Target, an acyl carrier protein from Mycobacteroides: MNSGNGTVHGVHEIIRGLAPLRRDEIATTDRIIDDLGYDSVRAVELCVVLEMEFELRPITETEAIGMRTVGDVVGLVLERIASSSNDECLS

Starting antibody Fv: VH: EVQLVESGGDLVKPGGSLKLSCAASGFTFSDYQMSWVRQTPDKRLEWVATINRDGDRTYYPDTVKGRFTISRDNAKNTLYLQMSSLKSEDTAMYYCTRGIRILPPNGDNGEYWGQGTSVTVSS VL: NIMMTQSPSSLAVSAGEKVTMNCKSSQSDQGNFSWTLRIAWYQQKPGQSPKLLIYWASRRASGVPDRFTGSGSGTDFTLTISSVQTEDLAVYYCHQEPDPEDTTFGGGTKLEIK

The predicted pose of the binder on its target:
């Protein structure tokens, strides 16, 4: 299981590396489309990389719509990793 | 340079067993998902098995599930395919493949295939 | 399971001509966001192992000349070679991997140079 700091860093590097508008650093409040320049194709590519790197179940269209900021993407990944290890508490 | 070298292919009888190996070099082996893909005599390509980076998740098509086992030894940079209950339709060239990975700082978007090792299942 | 249908099964063209070959997936509705992007094209020259040309439907792999173009969406995908060279003699395969347990290759398109 990845640590929270390692996962956050990994997600940030993926988002930054795929971003059409290059930045030396990105912030959790940066908007995927408006600030980083993602289009629909790049958004799908982001999902593929996240799924592969963090071994996530496929990201649905509804979940992808909710990924408006860097922080939203980090939150999605962290939630999916945590729920795979913590589902016993909820069931 | 990335190299994948398969070995262990042979002529075996139906019902027999065989273990294939793939020696990997030129990259950090434990960073990549690995697969076996076979090419049958009619030149069709068929996915055979996939294993994740840590080796704790494996995937198979129904055609080989229960008969084939993919495994890896990350300390030896080696991928394996244990085949059992072999059938004539398992006759093929077996390729070891390294999955594409696009991830800073270790991003390398190349997918690589070995030269293949030949398995013939015949009476 | 996904079936990938390639067409034509073979074709022959003169060097310098444009070639288009097609790949059709039997499924388009898997509910995951990325599944239609997970299309790749491979080139297999005589006596060689397959080589990745195109990934994610339209991205060229490293070292692939820009005369190779992948396109398409939904269930219909194309590989185009804008000006065929003699070294492009090969069989071309499409491939789709919507999830780790359902990955399929097309039957191939053999390209010959007149």

The site centers on a target helix where hydrophobic V44, V48, V49 and M52 lie among acidic E45, E51 and E53. It extends through the following loop, including E55, P58 and I59, and across to I14 on another helix. The light chain initially covers much of the central helix, while the heavy chain reaches target I14, E53 and E55.

Numbering is sequential along each chain. All structures and binding changes described here are computational predictions, not experimental observations.

## Round 1

Heavy-chain L103V with light-chain G31K and R38I is strongly disfavored by the calculation. In the starting design, heavy-chain L103 rests on target I14, while light-chain R38 lies against target V48 and forms a salt bridge with E51. Isoleucine cannot supply that charge, a plausible cost, but the variant has no reliable placement to confirm this.

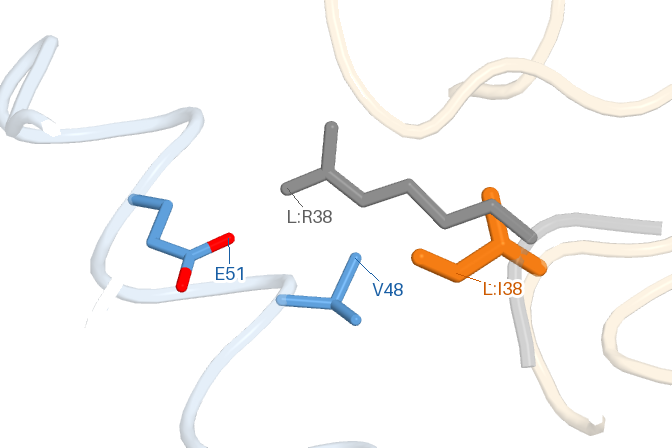
Light-chain R38I is overlaid on the earlier pose, with the old side chain gray, the new one orange, and target V48 and E51 blue. These views use one predicted model apiece and draw its polar contacts as dashes; only those that persist from model to model count as bonds in the text.

## Round 2

Light-chain F33I and P100M are favored, and this variant becomes the working design. In CDR-L1, isoleucine keeps the backbone hydrogen bond to target I59 and the packing against V44 and C47, while trading contact with E61 and A64 for packing against I59. A compact, branched side chain may suit this hydrophobic patch. Light-chain position 100 makes no lasting contact at this stage. Elsewhere, heavy-chain R57 gains a salt bridge to target E55, and heavy-chain I102 meets target V49.

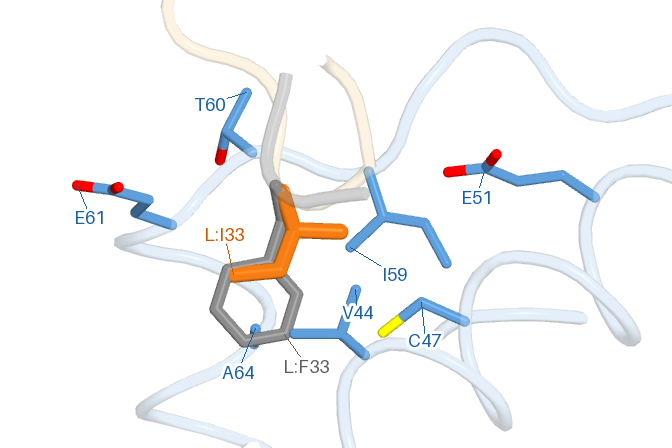
Light-chain F33I is shown with target V44, C47, I59, E61 and A64.

## Round 3

Heavy-chain F29L, N52T and L103Y are favored together and carried forward. Where leucine meets only target I14, the CDR-H3 tyrosine also reaches E13, V49 and E53. It hydrogen-bonds to the target E13 backbone, and its own backbone bonds to E53. A broad ring with a polar tip seems suited to this mixed surface, though its effect is not isolated.

Heavy-chain T52 still touches target E55 but loses the hydrogen bond, while heavy-chain Q33 and R53 gain bonds to E55. Salt bridges from heavy-chain R53 to target E53 and heavy-chain R57 to target E55 disappear. Heavy-chain position 29 stays off the interface.

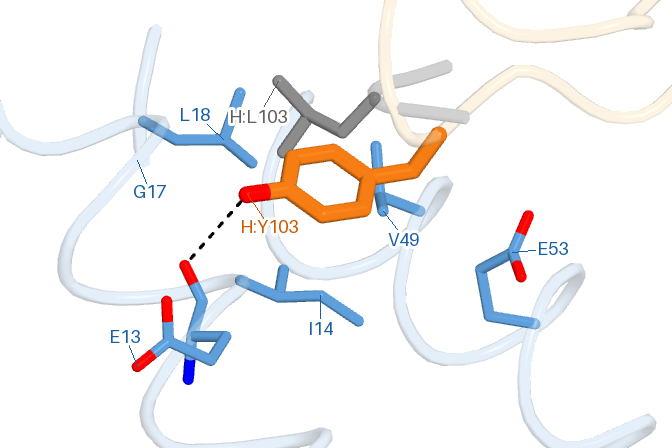
Heavy-chain L103Y is shown with target E13, I14, V49 and E53.

## Round 4

Combining heavy-chain Y103P with light-chain S34T and L37Q is disfavored. Proline gives up tyrosine's hydrogen bonds and only grazes its patch. Light-chain T34 still bonds to target E51, and light-chain Q37 still meets target V44 and V48. Losing the tyrosine is the likeliest cost, although polar glutamine may also suit those valines poorly.

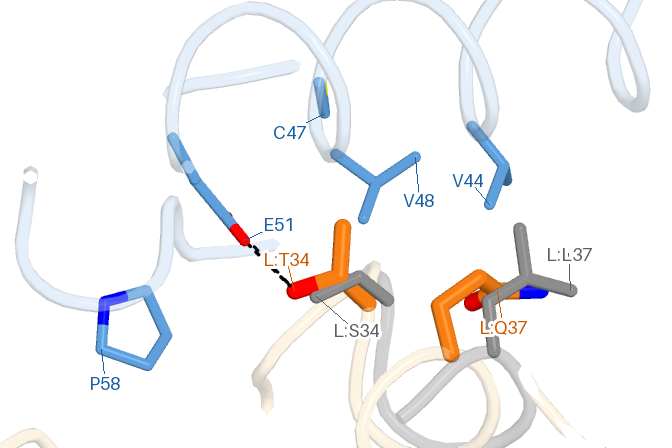
Light-chain S34T and L37Q appear beside target V44, C47, V48 and E51.

## Round 5

Heavy-chain I100M, I102V and Y103I join light-chain L37G, and the calculation disfavors the set. Heavy-chain M100 gains packing against target M52, and heavy-chain V102 exchanges contact with target V48 for E53. Heavy-chain I103, however, no longer reaches target E13 or V49, and light-chain G37 nearly abandons target V44 and V48. These losses probably outweigh the gains.

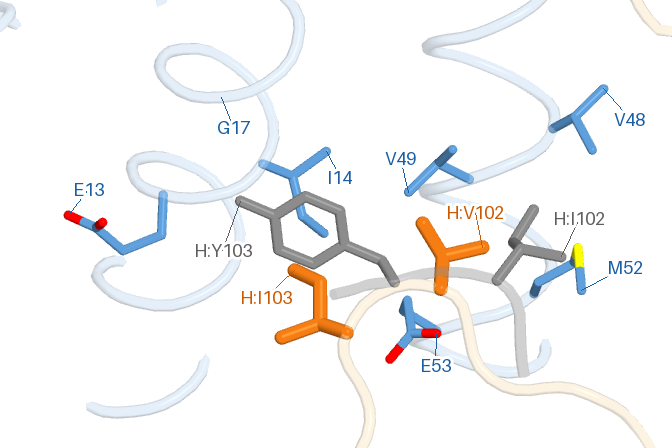
Heavy-chain Y103I and I102V appear with target E13, I14, V49, M52 and E53.

## Round 6

Heavy-chain D54L with light-chain G31N, P98F and D99G is disfavored. Light-chain N31 preserves a backbone hydrogen bond to target E61, but the CDR-L3 mutations loosen contact with target P58. The new leucine and phenylalanine find little or nothing to touch, so they may add hydrophobic surface without burying it.

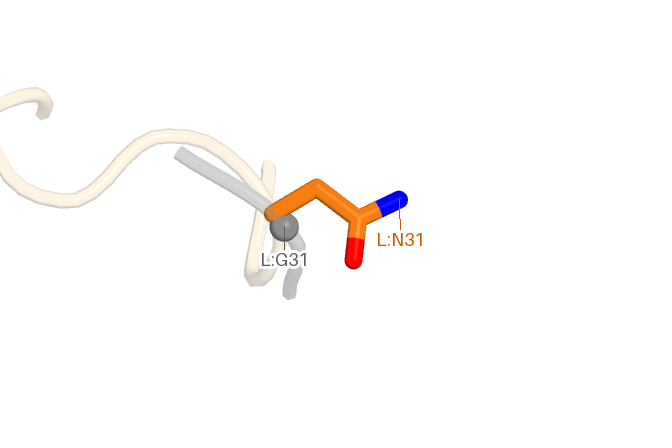
Light-chain G31N is shown with no target residue near enough to draw.

## Round 7

With heavy-chain R53L and D54E plus light-chain Q30W and S34Y, the variant is strongly disfavored. Its placement is too uncertain to read contacts. Leucine cannot reproduce the salt bridge that heavy-chain R53 now makes with target E55. Tyrosine may also crowd the spot where light-chain S34 meets target V48 and E51.

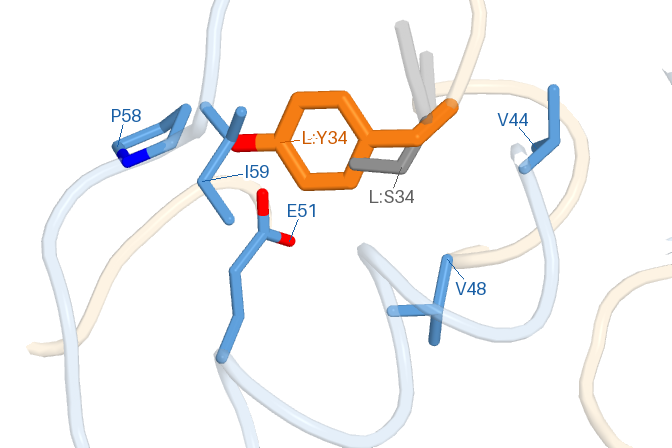
Light-chain S34Y is drawn with target V44, V48, E51, P58 and I59.

## Round 8

Heavy-chain Q33R and I102V with light-chain N32L and D99S leave the prediction about unchanged, and the working design stands. Heavy-chain position 33 loses its hydrogen bond to target E55, and the shorter valine loses target V48 while retaining V49 and M52. Both light-chain replacements still lie against target P58, which appears to accept varied neighbors.

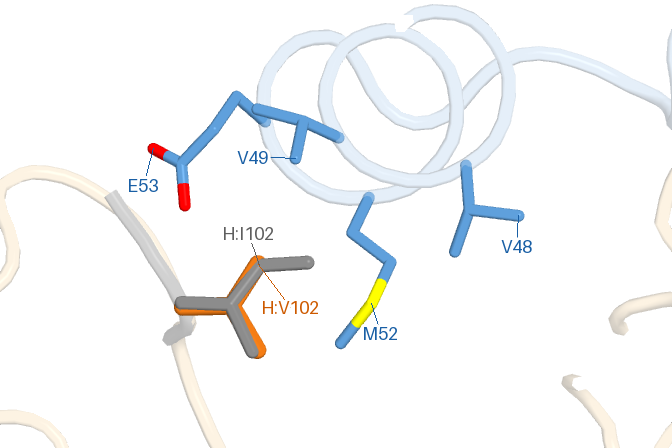
Heavy-chain I102V is shown beside target V48, V49, M52 and E53.

## Round 9

Heavy-chain I100M and G107P with light-chain D99S and T103S are favored and enter the working design. Flexible methionine settles against target M52, which isoleucine only brushes, and heavy-chain Y103 gains contact with target L18. Light-chain S99 stays against target P58, while the other mutated positions lack lasting contacts. Methionine is a plausible contributor, though it does not rescue the combination in round 5.

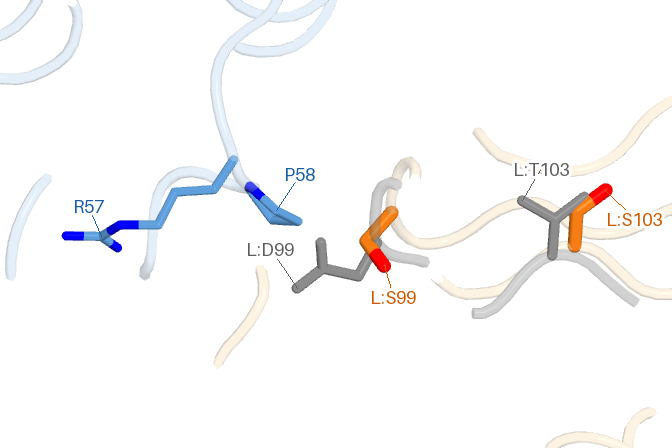
Light-chain D99S and T103S are drawn with target R57 and P58.

## Round 10

Heavy-chain T52D and Y103D together with light-chain N32D and R59P are strongly disfavored by the calculation. No dependable bound arrangement emerges. The mutations remove the tyrosine ring and the arginine that pairs with target E45, and they add negative charge facing an acidic site. Lost packing and repulsion are both reasonable explanations.

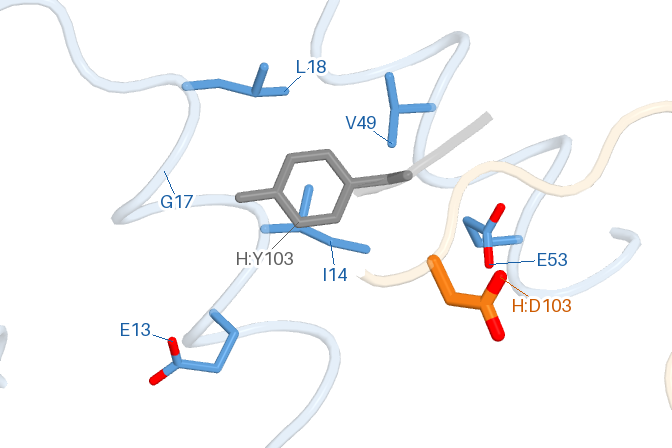
Heavy-chain Y103D is overlaid on the earlier pose beside target E13, I14, L18, V49 and E53.

## Round 11

The heavy-chain pair D56H and R101N is strongly disfavored. Heavy-chain position 56 only skims the target near E88 before and after, whereas asparagine in CDR-H3 loses the arginine's salt bridge to target E53 and finds no steady replacement. That lost charge pair is the more likely cause.

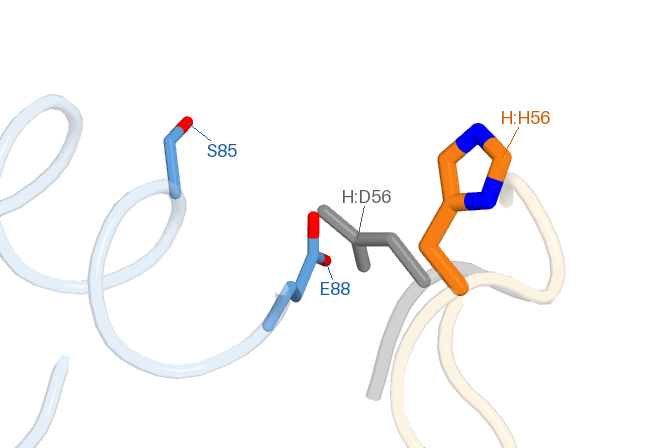
Heavy-chain D56H appears with target S85 and E88.

## Round 12

Pairing heavy-chain Y103D with light-chain M100L is disfavored. Light-chain M100 by now rests against target E55, and leucine does likewise. Aspartate loses tyrosine's hydrogen bonds and its packing across target I14, L18, V49 and E53. A short, acidic side chain seems a poor match for hydrophobic surface flanked by glutamates.

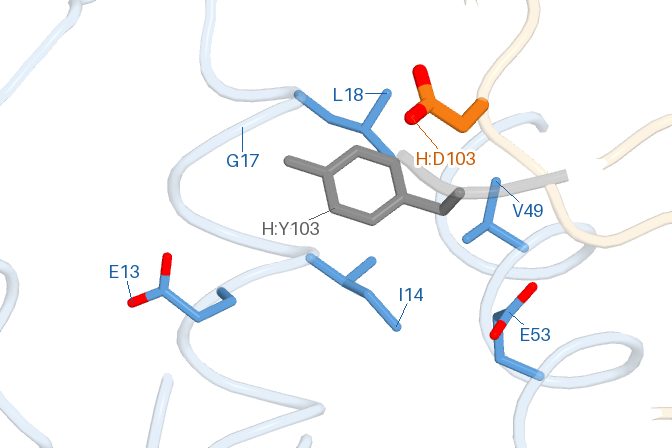
Heavy-chain Y103D is shown with target E13, I14, L18, V49 and E53.

## Round 13

Heavy-chain Q33R with light-chain S34G is neither favored nor disfavored, and is not kept. The heavy-chain mutation removes a hydrogen bond to target E55. The light-chain mutation removes one to target E51 and loosens contact with V48. These bonds appear dispensable, perhaps because other binder residues engage the same glutamates.

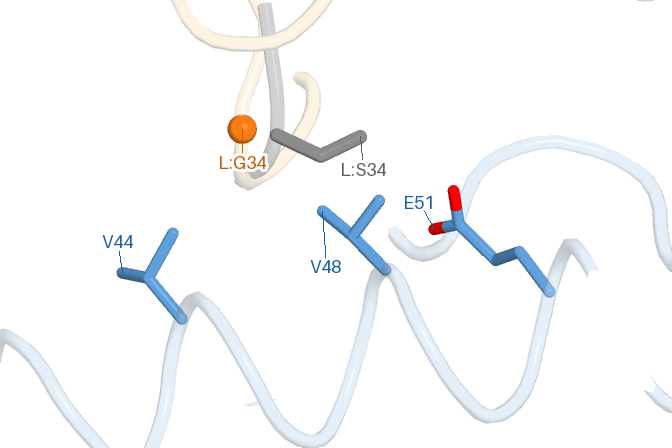
Light-chain S34G is drawn beside target V44, V48 and E51.

## Round 14

Heavy-chain Q33R and D56S accompany light-chain N32Y, a combination the calculation disfavors. The bond to target E55 is lost again, but rounds 8 and 13 tolerate that. Heavy-chain S56 remains peripheral, and light-chain Y32 keeps contact with target P58, so the contacts do not explain the decline.

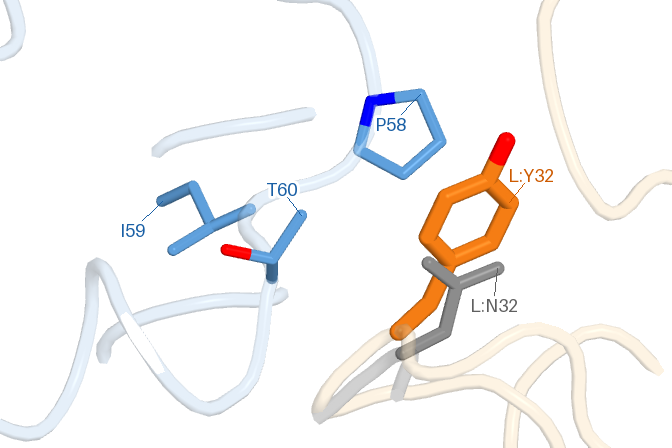
Light-chain N32Y appears with target P58, I59 and T60.

## Round 15

Heavy-chain Q33K, D56R, R101K and I102F are strongly disfavored. Although still positive, heavy-chain K101 scarcely reaches target E53, and heavy-chain K33 loses the bond to target E55. Phenylalanine retains target V49 and M52 but loses the backbone hydrogen bond to E53, while neighboring heavy-chain Y103 loses target L18 and V49. The fit of CDR-H3 as a whole seems disturbed.

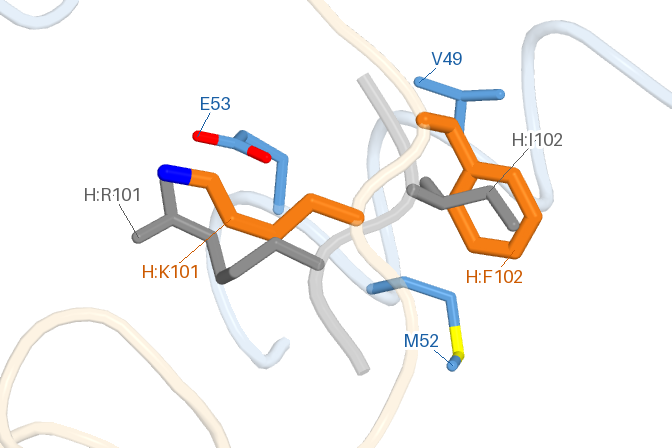
Heavy-chain I102F and R101K are shown with target V49, M52 and E53.

## The resulting design

The best design overall comes from round 9: VH: EVQLVESGGDLVKPGGSLKLSCAASGFTLSDYQMSWVRQTPDKRLEWVATITRDGDRTYYPDTVKGRFTISRDNAKNTLYLQMSSLKSEDTAMYYCTRGMRIYPPNPDNGEYWGQGTSVTVSS VL: NIMMTQSPSSLAVSAGEKVTMNCKSSQSDQGNISWTLRIAWYQQKPGQSPKLLIYWASRRASGVPDRFTGSGSGTDFTLTISSVQTEDLAVYYCHQEPSMEDSTFGGGTKLEIK

It carries heavy-chain F29L, N52T, I100M, L103Y and G107P, and light-chain F33I, D99S, P100M and T103S. The calculation strongly favors it over the start, with moderate confidence in the predicted interface.

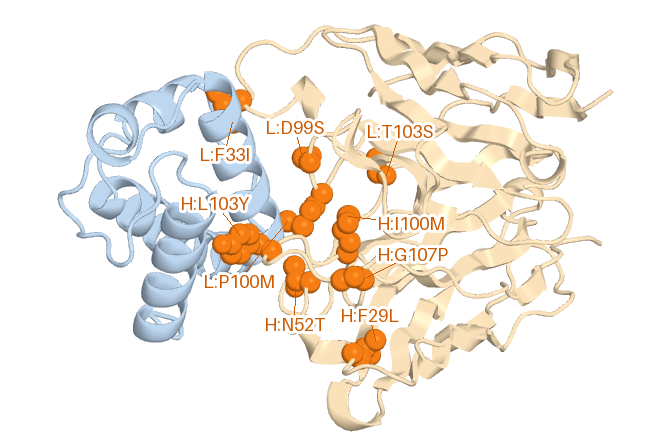
The final complex shows the target in pale blue, the binder in pale orange and the mutated side chains as orange spheres.

## What this target wants

The predictions favor hydrophobic coverage of the central helix, with arginines meeting its glutamates. Because mutations always come in groups, each positional preference is an inference.

In heavy-chain CDR-H3, the favored arrangement has methionine at 100 against target M52, arginine at 101 paired with target E53, and isoleucine or valine at 102 against target V49. Tyrosine at heavy-chain 103 spans the helices. On the light chain, it has isoleucine at 33 against target V44, C47 and I59, and leucine at 37 over target V44 and V48. Light-chain R38 and R59 and heavy-chain R53 pair with target E51, E45 and E55, respectively.

The hydrogen bonds from heavy-chain Q33 and light-chain S34 look less important. The predictions argue against replacing the salt-bridging arginines, even with lysine at heavy-chain 101. They also discourage shrinking heavy-chain Y103, placing a bulky ring at light-chain 34 or heavy-chain 102, and adding acidic side chains opposite this already acidic surface.